# Fitting a minibinder to a bacterial restriction endonuclease

A phenylalanine juts from a helix of the target, a bacterial restriction endonuclease, with acidic residues nearby. The starting minibinder, 74 residues long, lays two helices against this region and pairs its first strand with a target strand.

Target sequence: MSIEIDRLFQATHQDIQETSRVVRELSNSFGNWYHHLEFVEEMVRPAVLRLFRARGLDVHYVMRDLVVIDDTGQEDMEIDLMVTNAIHAIAVECKSRLTIEDVQEHLSRLARFKRCYPRFADYRLMGAVAAMVLPDEVARYAYRQGLFVLAQSGEAILIRNDARFNPKEW

Starting binder: RYVRARETNSSPAAQALRRDYTRLLGSRFAFLRRNGASDDELLAALAVIAAEYERARDDLGDDDDDRELIWRDR

Backbone model:
Amino acid sequence: MSIEIDRLFQATHQDIQETSRVVRELSNSFGNWYHHLEFVEEMVRPAVLRLFRARGLDVHYVMRDLVVIDDTGQEDMEIDLMVTNAIHAIAVECKSRLTIEDVQEHLSRLARFKRCYPRFADYRLMGAVAAMVLPDEVARYAYRQGLFVLAQSGEAILIRNDARFNPKEW
Amino acid sequence: RYVRARETNSSPAAQALRRDYTRLLGSRFAFLRRNGASDDELLAALAVIAAEYERARDDLGDDDDDRELIWRDR
Repeated sequence: MSIEIDRLFQATHQDIQETSRVVRELSNSFGNWYHHLEFVEEMVRPAVLRLFRARGLDVHYVMRDLVVIDDTGQEDMEIDLMVTNAIHAIAVECKSRLTIEDVQEHLSRLARFKRCYPRFADYRLMGAVAAMVLPDEVARYAYRQGLFVLAQSGEAILIRNDARFNPKEW
Repeated sequence: RYVRARETNSSPAAQALRRDYTRLLGSRFAFLRRNGASDDELLAALAVIAAEYERARDDLGDDDDDRELIWRDR
């Protein structure tokens, strides 16, 4: 594995076409290895406070891997990043590539969240999706559902929603 | 029922590493997109950079200190 990864890394710097071939081979070996990486969360996490503050939300705290455990000890829900201040909460779903299904699953989480997590019942709960690869169709869908859309845009992660966007509250 | 979450308390070294790899990823994505890379090629680059980041993070040892936060609903 490390030899193949090293070869792929070199190919990424030198040969984009060979990179695509090797990634297909690695993906087949690991299933959905690159579809959801903790690395994506690590890249998004430092930026979320700055990005939401620039949008006028005075958030100052980020929790990661927030998990709701039910009375039987089973995980009921998991939120990748939760961005908060005293009265606002933004639940962020992070993916390498975002799909319509991912957005629908996150909307379902948001709809259930306060029932599952009463500590946040009085918060103004909003949602976001963040992705390194974000097809336009998926971005538009998330926007129409009232979600913030964070995406790698050139050299930086940016909020892709325009000035007309009004976030849904759950 | 209860809720747990993590609060990451990164060392300066871990923060610097994360910043370096964020810049690398952004630079590679911008370059690849300018040269017509497909979504799959971008995901390939992401996987490579993520693997290198993970190795570099492992080399730091215990320089990050995640705190577990627990709330019980009572």

Every structure and outcome here is a computed view of the interface, not a laboratory measurement. Each round mutates the reference, the best binder so far, and is judged against it.

## Round 1: Y2L

Binder Y2, in the first strand, packs against target I69 and pairs with its backbone. Is Y2L likely to make the binder stickier?

Prediction: No, likely far less sticky. No reliable pose emerges. Leucine can make the same backbone bond, so the loss may lie in the ring's packing.

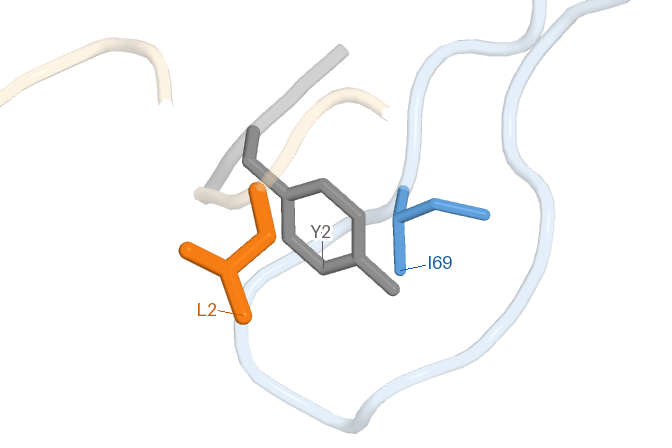
Y2L near target I69; close-ups show old side chains in gray, new ones in orange and target residues in blue. Each close-up shows one of several predicted models, with close polar atoms joined by dashes; the description keeps to bonds found in a majority of the models.

## Round 2: R4M and A5L

In the same strand, R4 pairs with target V67 and forms a salt bridge with E75, while A5 rests on target M63 and L66. Do R4M and A5L undermine what the reference does well?

Prediction: Yes, severely. The model cannot place the binder confidently. Lost charge or crowding at position 5 could be responsible.

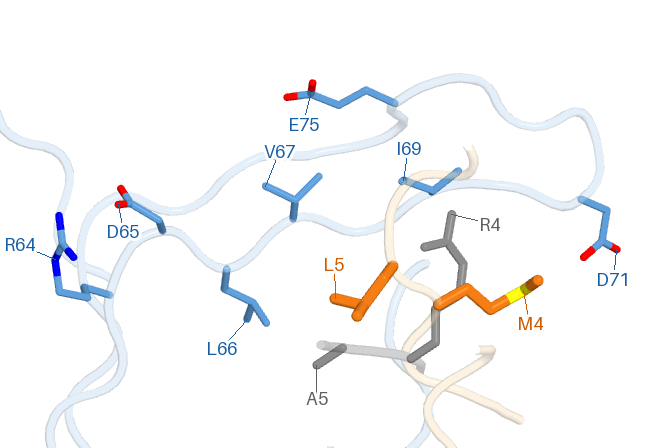
R4M and A5L with target L66, V67 and E75.

## Round 3: L69W and W71L

In the binder's second strand, L69 touches target Y61, and W71 lies against target M63, Y117 and R119. Would you expect L69W with W71L to destabilise the complex?

Prediction: Yes, it is likely much less stable. No dependable pose remains. The large ring may fit poorly at 69, be missed at 71, or both.

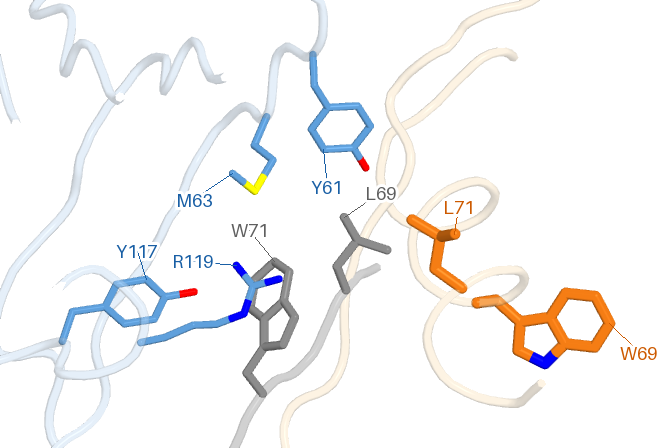
L69W and W71L with target Y61, M63, Y117 and R119.

## Round 4: R6E

First-strand R6 pairs with the backbone of target R64 and leans on that residue despite their like charges. Does R6E enhance binding?

Prediction: No, modelled binding falls sharply. The pose becomes uncertain. Opposite charges should attract, so perhaps glutamate offers too little packing surface against R64.

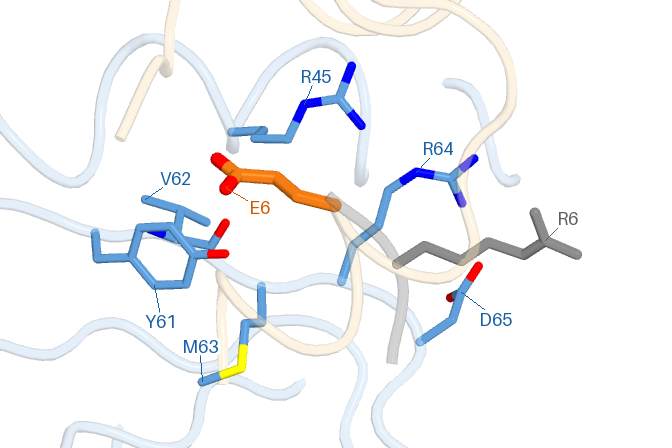
R6E with target M63, R64 and D65.

## Round 5: D66M

Second-strand D66 forms a salt bridge with target R64. What is the binding outcome of D66M?

Prediction: A large expected reduction. The binder finds no convincing placement. Methionine cannot make the salt bridge, but that alone may not explain the result.

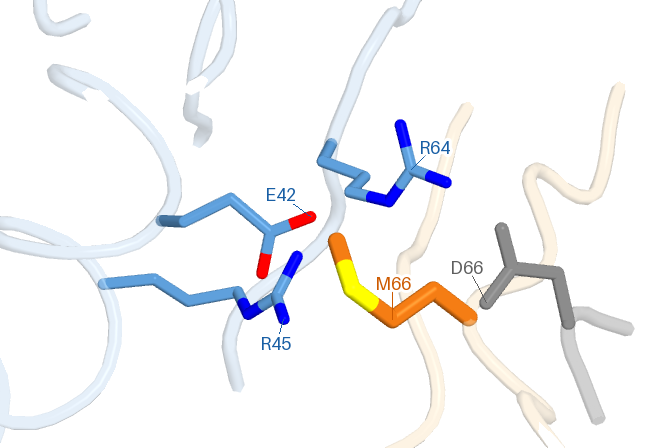
D66M with target E42, R45 and R64.

## Round 6: D66W and D73F

D66 bridges to target R64, and D73, in the binder's tail, touches target P118. Do D66W and D73F make a better or a worse binder?

Prediction: Neither; it stays comparable, and the reference stands. W66 makes no lasting contact, while F73 still touches P118. The salt bridge seems dispensable in this pairing, leaving the D66M result unexplained.

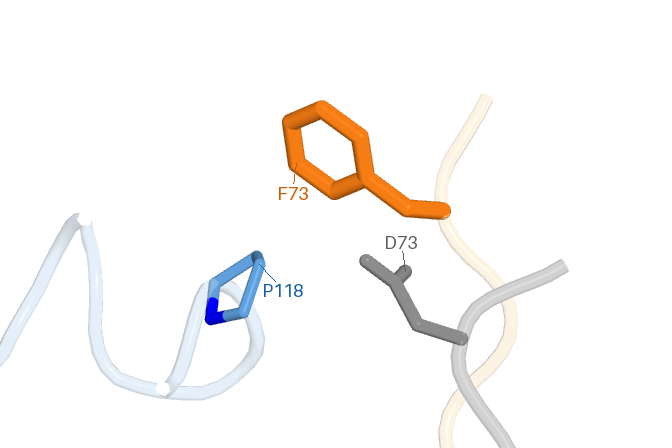
D73F beside target P118.

## Round 7: W71Y

Binder W71 covers target M63, Y117 and R119. Is W71Y likely to make the binder stickier?

Prediction: No, likely about unchanged, so W71 stays. Y71 has no consistent target contact, which suggests that this design does not depend on tryptophan's packing.

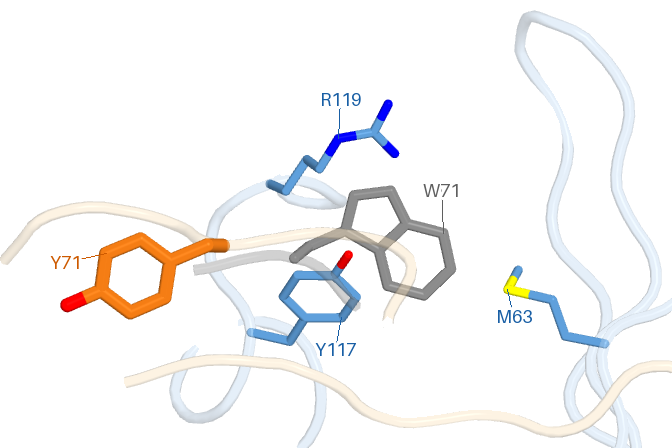
W71Y with target M63, Y117 and R119.

## Round 8: A5P

Binder A5 sits mid-strand against target M63 and L66. Does A5P undermine the reference's fit?

Prediction: Yes, badly. No trustworthy pose is found. Proline lacks an amide hydrogen and constrains the backbone, so it probably distorts the pairing strand.

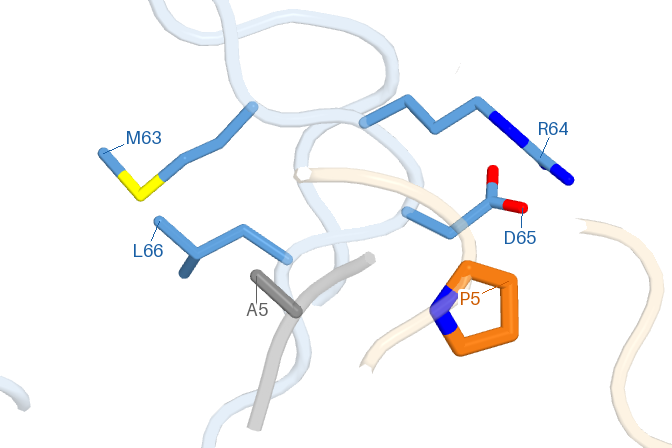
A5P with target M63 and L66.

## Round 9: Y53E

Y53, on the binder's second helix, lies against target F39, the jutting phenylalanine, and E42. Would you expect Y53E to destabilise the complex?

Prediction: Yes, likely a great deal. The model settles on no clear pose. Glutamate presumably forfeits the aromatic packing and repels E42.

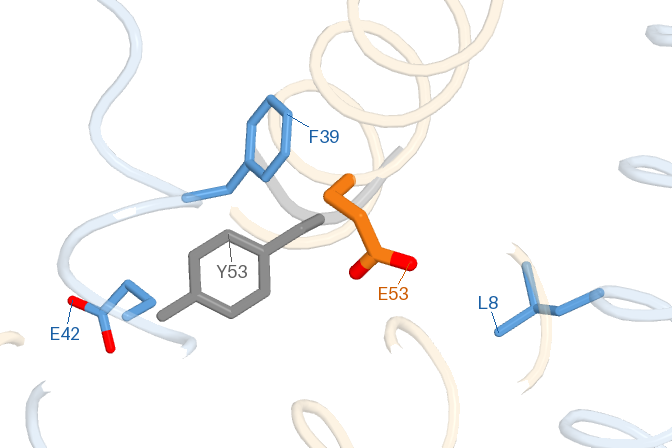
Y53E with target F39 and E42.

## Round 10: W71F and D73N

Binder W71 contacts target M63, Y117 and R119, and D73 contacts P118. Do W71F and D73N enhance binding?

Prediction: Yes, modelled binding improves, and both join the reference. F71 packs against M63 and Y117, N73 has no stable contact, and binder L25 gains target M132 and Q152. A compact, nonpolar ring may suit the patch, though neither mutation is tested alone.

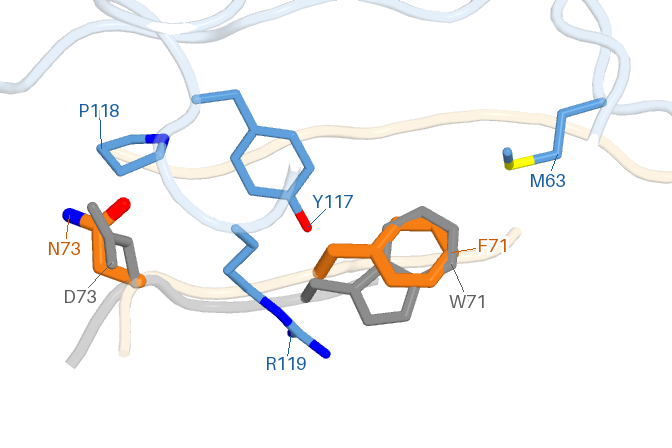
W71F and D73N with target M63, Y117, P118 and R119.

## Round 11: R6Y and F29Y

R6 pairs with and leans on target R64, while F29, on the binder's first helix, rests on target M132 and V133. What is the binding outcome of R6Y with F29Y?

Prediction: A large expected reduction. The pose shifts, and Y6 holds onto R64 while Y29 loses regular contact. That points tentatively to position 29, where a hydroxyl may disturb nonpolar packing.

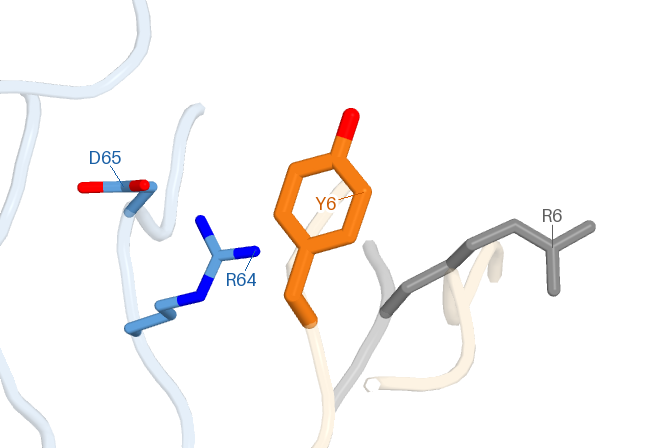
R6Y beside target R64 and D65.

## Round 12: A50L and F71Y

Second-helix A50 touches target F39, and F71 touches target M63 and Y117. Do A50L and F71Y make a better or a worse binder?

Prediction: A much worse one, as modelled. L50 reaches target H36 as well as F39, while Y71 only grazes its partners. Extra bulk may displace the helix, or the hydroxyl may loosen the ring's fit; the pair cannot tell us which.

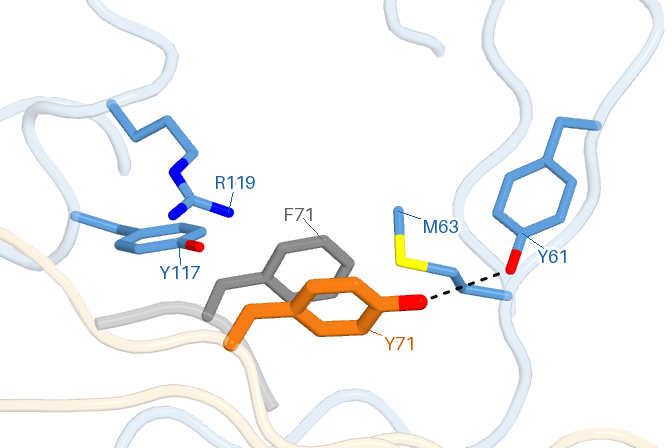
F71Y with target M63 and Y117.

## Round 13: E7V and F31E

First-strand E7 touches and hydrogen-bonds to target Y61, while first-helix F31 only brushes target T12. Are E7V and F31E likely to make the binder stickier?

Prediction: Yes, likely stickier, and both are carried forward. V7 skims target V62 and M63, and E31 has no persistent contact, so contacts do not explain the gain. Valine's preference for strands might help.

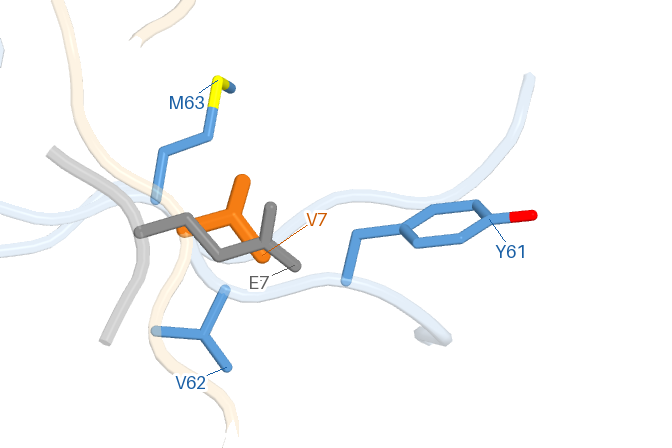
E7V with target Y61, V62 and M63.

## Round 14: F29Y

Binder F29 lies on target M132 and V133. Does F29Y alone undermine the reference's fit?

Prediction: Yes, it does, so F29 stays. Y29 still touches M132 and hydrogen-bonds to its backbone, but loses V133. The new bond apparently fails to repay the lost nonpolar packing.

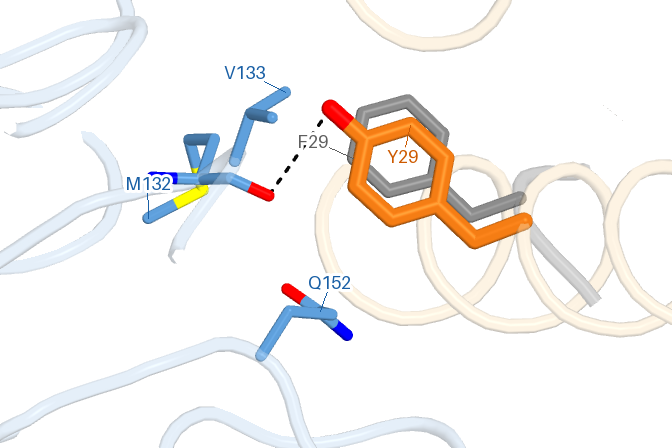
F29Y with target M132, V133 and Q152.

## Round 15: R6Y

Binder R6 still sits against the like charge of target R64, paired with its backbone. Would you expect R6Y alone to destabilise the complex?

Prediction: No, the complex is likely stabilised, and Y6 enters the reference. It keeps both the backbone bond and the packing, while binder R4 gains packing on target V67. The ring probably removes repulsion while offering R64 a broad face, which glutamate lacks. This also casts further suspicion on F29Y in round 11.

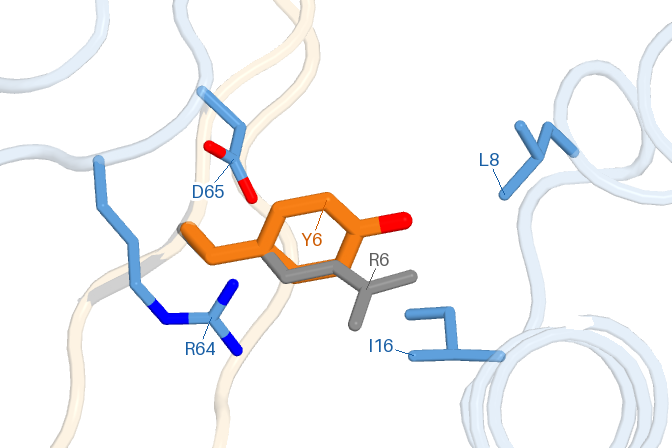
R6Y with target R64 and D65.

## Round 16: R4K and F29Y

Binder R4 pairs with target V67 and packs against V67 and I69, while F29 covers target M132 and V133. Do R4K and F29Y enhance binding?

Prediction: No, modelled binding drops steeply. K4 preserves arginine's contacts, but Y29 trades its partners for target Q152, and binder T22 and R23 lose contacts nearby. F29Y plausibly unsettles the first helix, although R4K may contribute.

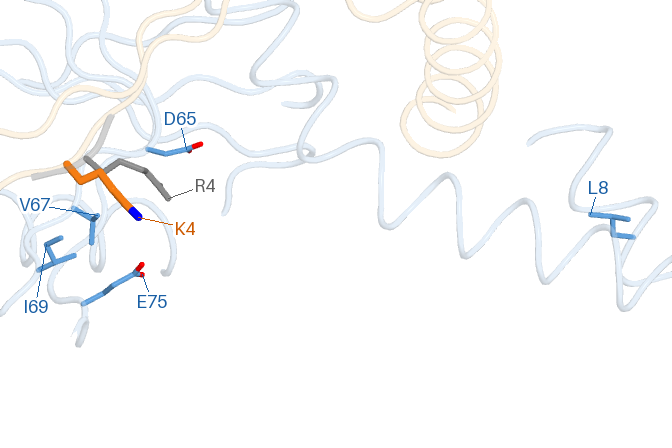
R4K with target V67, I69 and E75.

## The resulting design

The best design comes from round 15 and carries R6Y, E7V, F31E, W71F and D73N. It is predicted to bind far better than the start, with a confidently modelled interface.

Final binder: RYVRAYVTNSSPAAQALRRDYTRLLGSRFAELRRNGASDDELLAALAVIAAEYERARDDLGDDDDDRELIFRNR

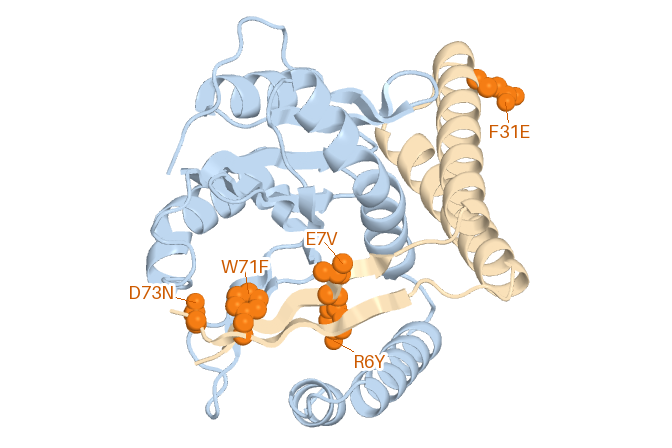
The final complex, with the target in pale blue, the binder in pale orange and side chains that differ from the start as orange spheres.

## What this target wants

The predictions favor an unbroken binder strand paired with target R64, V67 and I69, with tyrosine at binder positions 2 and 6, arginine at 4 and alanine at 5. Around target F39, they favor the nonpolar cluster of binder L46, I49, A50 and Y53, with binder R18 and R57 balancing the target's nearby glutamates. Phenylalanine suits position 29, against target M132 and V133, and appears to suit 71, beside the target loop from Y117 to F120.

They disfavor leucine at 2, proline at 5, glutamate at 6 or 53, methionine at 66 and tyrosine at 29. Extra bulk at 5, 50 or 69 also looks risky, though it is tested only alongside other mutations.